Mutational analysis of an antibody Fv designed against a carrier domain-containing protein

Target, a carrier domain-containing protein from Enterobacterales (possibly a single domain of it): MIDYNEVYSKVRDMLCEAKDMELASISEDMPLSQLKLDSLDYVELMLLANKEFGVTIETDVFADKPELKLRELCEFISQQSL

Starting Fv: VH: QVQLQESGPGLVKPSETLSLTCTVSGFTRTKALNHWVRQAPGKGLEWLGVISTRGLTDYNTPFTSRLTISVDTSKNQFSLKLSSVTAADTAVYYCARLEPPDEIHWGQGTLVTVSS VL: EIVLTQSPDFQSVTPKEKVTITCRASQSVSTSLHWYQQKPDQSPKLLIKHATTLESGIPSRFSGSGSGTDFTLTINSLEAEDAATYYCQQTYQLQSTFGQGTKLEIK

Here is the predicted structure of the unmutated complex.
């Protein structure tokens, strides 16, 4: 199991860069929908999870959960890593 | 208009490395997913891999030990290297570029023949 | 690996007739299934994206339906120019796959 804080830090940094946001403007309790991610942003998250953590995230994780919070995504990634 | 052009040698000897470059022009979006797809003569389409503008990659599993995809954003290019080729790697190779939200553009394809 | 199986492999059809091509996925791909047309010596051309959405510039005689594992491409009134090979593609997984193809010829 990969450390949650390591997952959160990498995911937060990628999202801030992708959306040109300050780190302070993102929180763990923020719904992903509030970030206004486009389809390629979601693919970048999937690539990051696979490359950095060996976790496969499929596309329906995002499409079926409009209220999914950043914490919940990072917990999923952390728990799916061996 | 977004245009993609594949370039590289059309003939490669067995056991050597196949190397192709895709040059992208006419785009207005810098964020993209860049793909390589191939088609052996008389066969279907085979997805090889993808690279994001940030350089993150994913490869079709049978190719993970032989395939490298890279990007050079300063030249608007992305490239494919496939090592240790055999006759089974003879195919038309396509590059394709996916731009947000779901706009895809294809190159014209280039035939690469693996033969002695 | 998600395997896409198309039916039929080949069909010879008369102009103006309705043509139906199916694609079955070995597991659910939700609506992340796309249809391509390919003519000899040409690049694949996107027809339908996300199972049902017609790509800009594609004639309205083309339509797509389905979700999950069973998908259909329909050509409601076949034109001679529709003679081509058709492929479904899933992008539910980043490691995308294509169906084996369906070749349509004109009688």
């Amino acid at each position: 199991m990969i450390d949650y804080n390591e997952v959160y830090s990498k995911v937060r940094d990628m999202l801030c860069e992708a959306k040109d946001m300050e780190l302070a403007s993102i929180s763990e309790d923020m719904p992903l929908s509030q970030l206004k991610l486009d389809s390629l942003d979601y693919v970048e998250l999937m690539l990051l999870a696979n490359k950095e953590f060996g976790v496969t995230i499929e596309t329906d994780v995002f499409a079926d959960k409009p209220e999914l919070k950043l914490r919940e995504l990072c917990e999923f990634i952390s728990q799916q890593s061996l | 208009q977004v245009q993609l052009q594949e370039s590289g040698p059309g003939l490669v000897k067995p056991s050597e490395t196949l190397s192709l470059t895709c040059t992208v022009s006419g785009f207005t979006r810098t964020k993209a997913l860049n793909h390589w797809v191939r088609q052996a003569p008389g066969k279907g389409l085979e997805w090889l891999g993808v690279i994001s503008t940030r350089g993150l990659t994913d490869y079709n599993t049978p190719f993970t030990s032989r395939l490298t995809i890279s990007v050079d954003t300063s030249k608007n290019q992305f490239s494919l290297k496939l090592s240790s080729v055999t006759a089974a790697d003879t195919a038309v190779y396509y590059c394709a570029r996916l731009e947000p939200p779901d706009e895809i553009h294809w190159g014209q394809g280039t035939l690469v023949t693996v033969s002695s | 690996e998600i395997v896409l199986t198309q039916s039929p492999d080949f069909q010879s059809v008369t102009p103006k007739e309705k043509v139906t091509i199916t694609c079955r996925a070995s597991q659910s791909v939700s609506t992340s299934l796309h249809w391509y047309q390919q003519k000899p010596d040409q690049s694949p051309k996107l027809l339908i994206k996300h199972a049902t959405t017609l790509e800009s510039g594609i004639p309205s005689r083309f339509s797509g339906s389905g979700s999950g594992t069973d998908f259909t491409l329909t050509i409601n009134s076949l034109e001679a120019e529709d003679a081509a090979t058709y492929y479904c593609q899933q992008t539910y997984q980043l490691q995308s796959t294509f169906g084996q193809g369906t070749k349509l010829e004109i009688k």

Residues were numbered sequentially along each chain; those not marked heavy-chain or light-chain belong to the target. The site centered on a helical stretch in which hydrophobic L40, V43, M46 and L47 lay among S39, E44 and K51. The heavy chain covered most of this stretch, while light-chain CDR-L3 also reached the acidic E58 and D60. All structures and binding effects were computational predictions, and none was measured experimentally.

Mutant 1. Heavy-chain L33V shortened a CDR-H1 residue resting on L40 and V43, and light-chain Y92M replaced a CDR-L3 tyrosine that contacted E58 and hydrogen-bonded to D60. Our model estimated that the pair boosted binding, and it became the current lead. The valine retained V43, while the methionine lay against E58 and D60 and formed a backbone-to-backbone hydrogen bond with T59. Light-chain S32 also bonded to T59, although heavy-chain K31 lost its salt bridge to D38. Better anchoring at T59 may have helped, but neither mutation was tested alone.

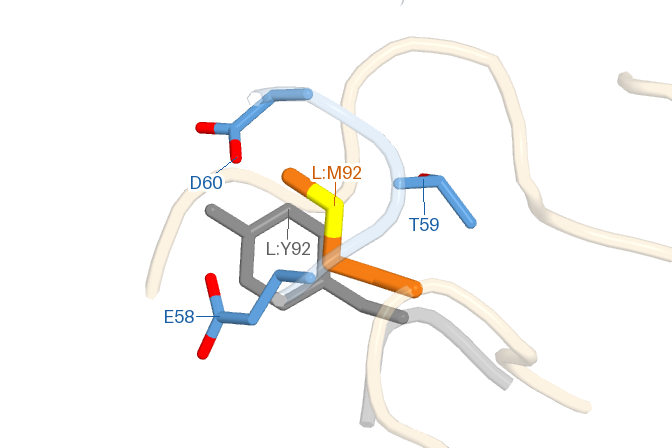
Light-chain Y92M beside E58, T59 and D60, with the old side chain gray, the new one orange and target residues blue. The close-ups each come from a single predicted structure, whose polar contacts are dashed; only those that persist from model to model count as bonds in the text.

Mutant 2. Heavy-chain L56I altered a CDR-H2 leucine lying against L47, L48 and K51. Relative to the current lead, it was likely neutral for binding and was not kept. Isoleucine retained L47 and K51 but lost L48, while heavy-chain T53 gained hydrogen bonds to E44, possibly offsetting the loss.

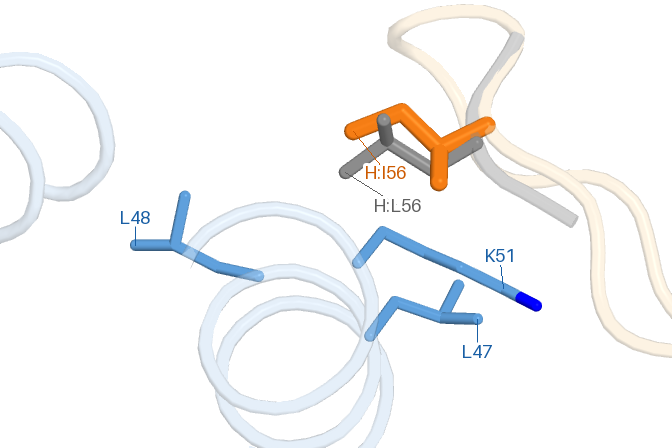
Heavy-chain L56I beside L47, L48 and K51.

Mutant 3. Heavy-chain K31Q was combined with light-chain T91I; the CDR-H1 lysine had only grazed A18 and L40, and the CDR-L3 threonine T59. The Fv was predicted to bind about as tightly, and the lead stood. Glutamine hydrogen-bonded to the E17 backbone, apparently to little effect, and isoleucine remained peripheral.

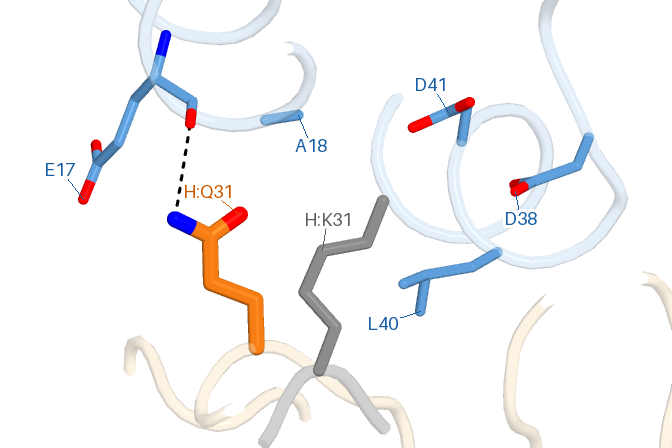
Heavy-chain K31Q near E17, A18 and L40.

Mutant 4. Heavy-chain S52W replaced a CDR-H2 serine hydrogen-bonded to E44, and light-chain M92H replaced the methionine spanning E58 to D60. This mutant was expected to bind far less tightly than the current lead and was discarded. It could not be placed reliably on the target, so its contacts were unknown. Tryptophan may have been too bulky beside E44, though the histidine could also have contributed.

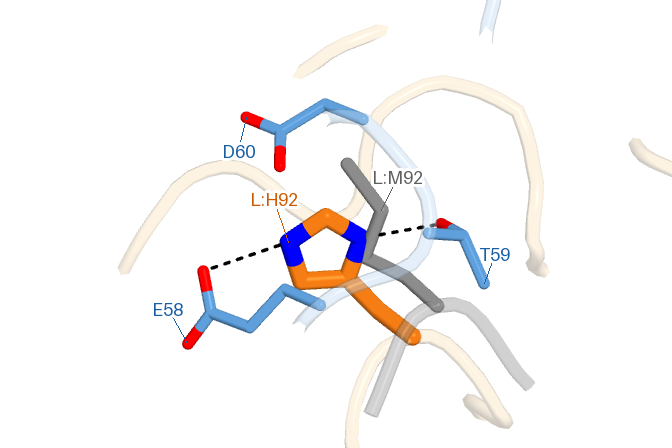
Light-chain M92H with E58, T59 and D60.

Mutant 5. Heavy-chain D102L removed a CDR-H3 carboxylate that hydrogen-bonded to S39. According to the model, it likely diminished binding, and it was dropped. Leucine still contacted S39 but could not accept a hydrogen bond through its side chain, suggesting that this serine preferred a polar partner.

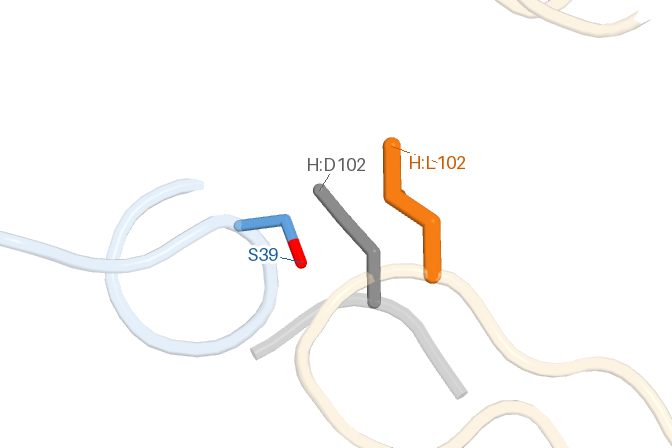
Heavy-chain D102L beside S39.

Mutant 6. Heavy-chain L56F enlarged the residue against L47, L48 and K51, while light-chain Q93M replaced a CDR-L3 amide bonded to E58. Our model estimated that the pair greatly diminished binding, and neither was retained. No dependable binding geometry emerged. Crowding by the ring and loss of the E58 hydrogen bond were both plausible causes.

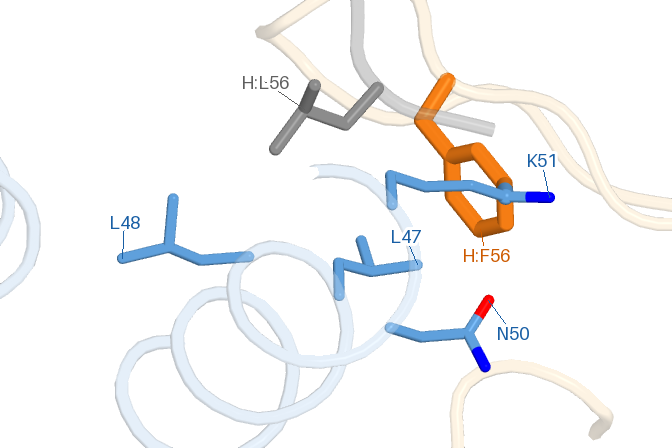
Heavy-chain L56F with L47, L48, N50 and K51.

Mutant 7. Heavy-chain K31H changed only the lysine that brushed A18 and L40. It was predicted to benefit binding and was carried into the current lead. Histidine nestled against A18, L40 and E44. In addition, heavy-chain V33 reached E44, heavy-chain D58 formed a salt bridge with K51, and heavy-chain D102 bonded to the S39 backbone. The compact ring probably filled this partly hydrophobic spot better than flexible lysine or glutamine.

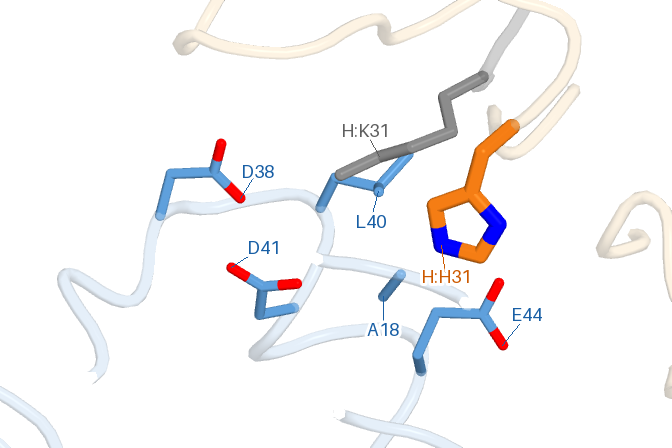
Heavy-chain K31H near A18, L40 and E44.

Mutant 8. Heavy-chain D102E lengthened the aspartate bonded to the S39 side chain and backbone, and light-chain L94H replaced a CDR-L3 leucine on M46 and L47. In the model, these left the Fv binding less tightly, so the lead was unchanged. Histidine kept both contacts, but glutamate found no stable partner. Light-chain H50 and light-chain S32 lost their bonds to S39 and T59, respectively, while light-chain Q27 gained bonds to E58 and T59. Either disruption around S39 or a polar ring on the hydrophobic patch could have been responsible.

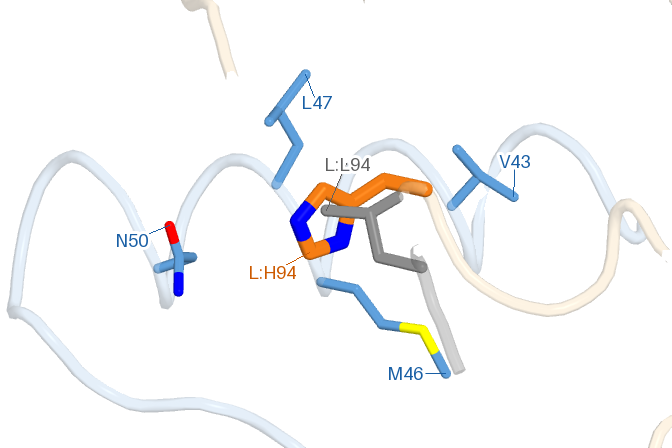
Light-chain L94H near V43, M46, L47 and N50.

Mutant 9. Heavy-chain D58A removed the CDR-H2 carboxylate paired with K51. The mutant was expected to bind about as well as the current lead and was not adopted. Alanine merely skimmed L47. The salt bridge apparently added little, as is common where water competes for charged groups.

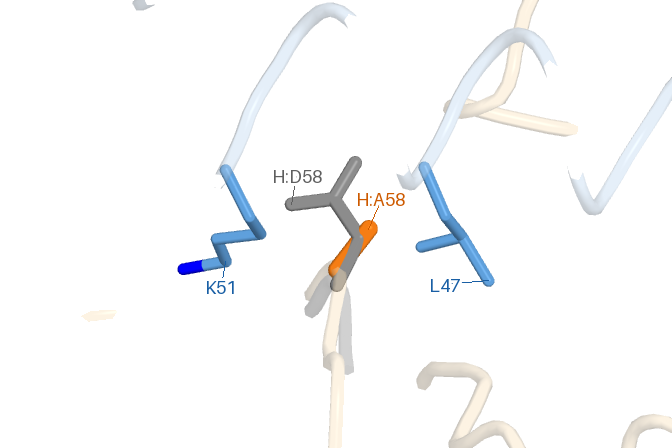
Heavy-chain D58A beside L47 and K51.

Mutant 10. Light-chain M92N replaced the methionine that contacted E58 and D60 and paired with the T59 backbone. By the model's account, it likely had no appreciable effect on binding, and methionine stayed. Asparagine preserved the backbone pairing and added hydrogen bonds along E58 to D60, which may simply have compensated for the lost packing.

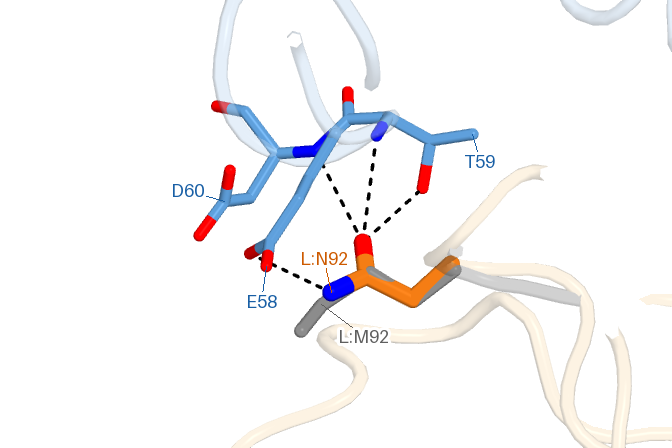
Light-chain M92N beside E58, T59 and D60.

Mutant 11. Heavy-chain H31Y enlarged the ring against A18, L40 and E44, and heavy-chain V50F enlarged a CDR-H2 valine in marginal contact with V43 and L47. Our model estimated that binding fell sharply, and the pair was rejected. The complex could not be modeled with confidence. One or both larger rings may have exceeded the available space.

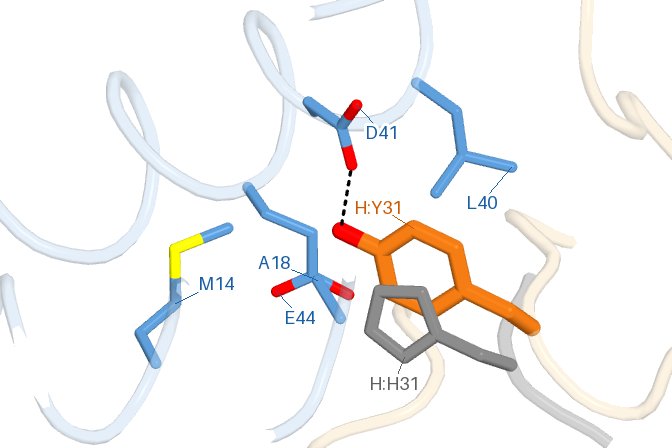
Heavy-chain H31Y with A18, L40 and E44.

Mutant 12. Heavy-chain R54S shortened a CDR-H2 arginine that by then only lightly touched M14, E17 and E44. It was predicted to be neutral for binding and was not carried forward. Serine made no consistent contact, suggesting that the positive charge was dispensable despite the nearby glutamates.

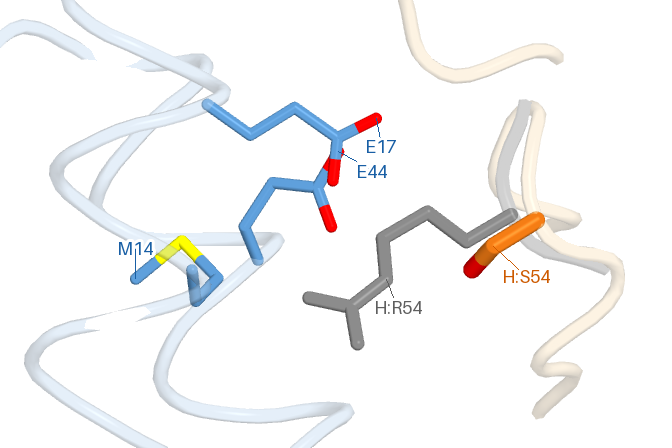
Heavy-chain R54S near M14, E17 and E44.

Mutant 13. Heavy-chain H31K reverted the histidine on A18, L40 and E44, and light-chain L94M replaced the leucine on M46 and L47. Together they were predicted to leave the Fv binding less tightly, and both were dropped. Methionine added contact with V43. Lysine touched L40 and formed salt bridges with D38 and D41, but approached the like-charged K19, and heavy-chain bonds to K51 were lost. Removal of the histidine ring was a plausible cause, consistent with mutant 7, although methionine's share was unresolved.

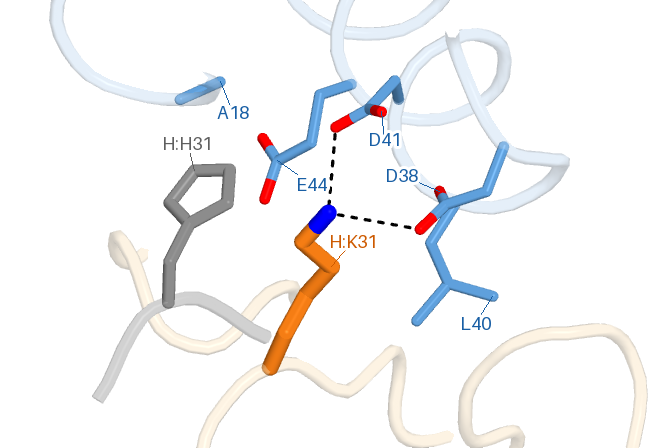
Heavy-chain H31K near A18, D38, L40, D41 and E44.

Mutant 14. Heavy-chain A32D placed a charge at a CDR-H1 position on the fringe of L40 and E44. The mutant was expected to bind comparably to the current lead, which was kept. Aspartate stayed peripheral. Heavy-chain contacts gained at E44 and M14 may have balanced losses that included two hydrogen bonds to S39.

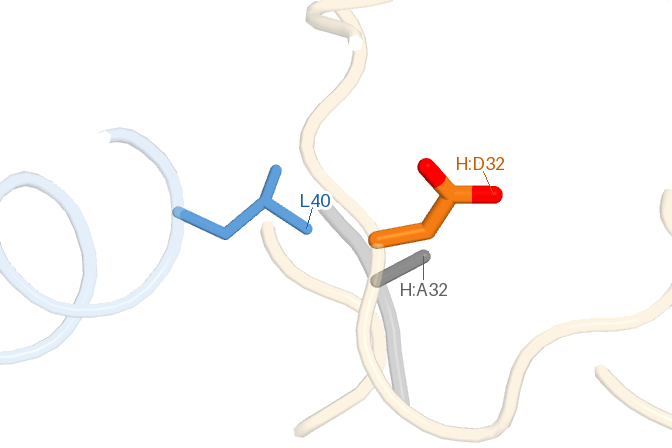
Heavy-chain A32D beside L40.

Mutant 15. Heavy-chain S52N and heavy-chain T57S altered CDR-H2, where the serine had only glancing contact with E44 and L47 and the threonine backbone bonded to K51. The model indicated that the pair likely enhanced binding, and it became the current lead. Asparagine hydrogen-bonded to E44 and pressed against E44 and L47, while the new serine kept the backbone bond. Heavy-chain D58 gained packing against K51, and heavy-chain L56 lost it against L47. The amide probably offered more reach than serine without tryptophan's bulk.

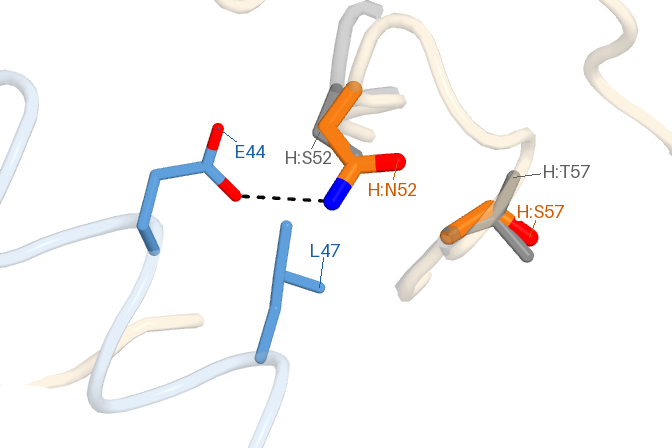
Heavy-chain S52N and heavy-chain T57S with E44 and L47.

Mutant 16. Heavy-chain L56I and heavy-chain S57T changed two neighbors that engaged K51 through packing and a backbone hydrogen bond, respectively. Our model estimated that binding was essentially unchanged, and the lead stood. Both contacts persisted. Since isoleucine had been neutral in mutant 2, the tolerated return to threonine pointed to asparagine as the likelier source of the preceding gain.

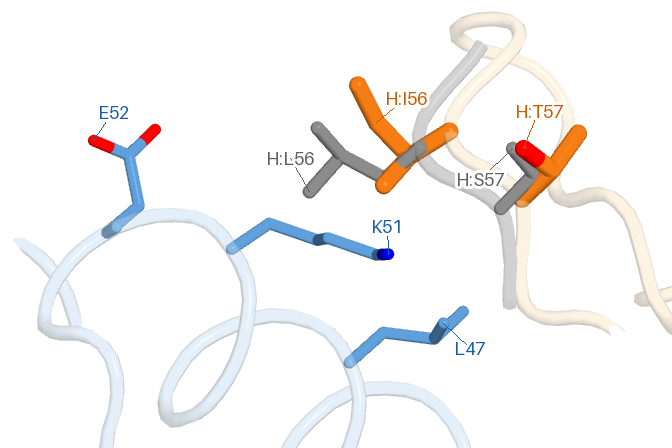
Heavy-chain L56I and heavy-chain S57T with L47, K51 and E52.

Mutant 15 was the best design overall, carrying heavy-chain K31H, L33V, S52N and T57S together with light-chain Y92M. Its interface was modeled with confidence, and its predicted binding was far better than that of the starting Fv.

Final Fv: VH: QVQLQESGPGLVKPSETLSLTCTVSGFTRTHAVNHWVRQAPGKGLEWLGVINTRGLSDYNTPFTSRLTISVDTSKNQFSLKLSSVTAADTAVYYCARLEPPDEIHWGQGTLVTVSS VL: EIVLTQSPDFQSVTPKEKVTITCRASQSVSTSLHWYQQKPDQSPKLLIKHATTLESGIPSRFSGSGSGTDFTLTINSLEAEDAATYYCQQTMQLQSTFGQGTKLEIK

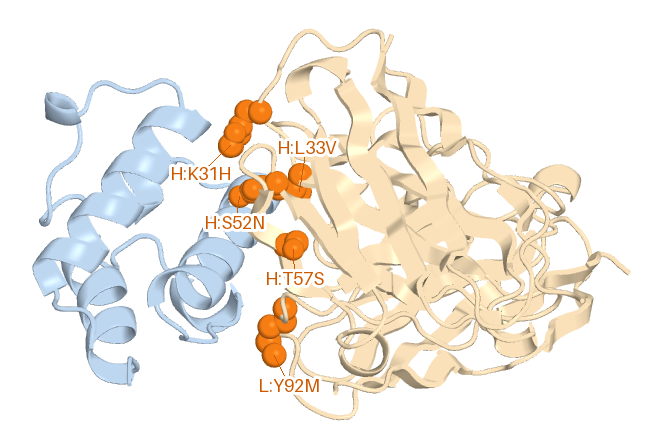
The final complex, with the target pale blue, the Fv pale orange and side chains that differ from the start shown as orange spheres.

Overall, the predictions favored moderately sized side chains fitted closely to the helical surface. The best-supported choices were histidine at heavy-chain 31, against A18, L40 and E44, and, less directly, asparagine at heavy-chain 52, against E44 and L47. Nonpolar heavy-chain V33, L98 and P100 and light-chain L94 covered the hydrophobic patch, and S39 was best served by a short hydrogen-bond acceptor, aspartate, at heavy-chain 102. Along E58 to D60, either methionine or asparagine at light-chain 92 supported backbone pairing with T59, flanked by hydrogen bonds from light-chain S32 and Q93. Charges at heavy-chain 54 and 58 were individually dispensable. The predictions argued against leucine at heavy-chain 102 and, most strongly, against mutants placing large aromatic residues at heavy-chain 31, 50, 52 or 56, although each of these rings was tested only alongside a second mutation.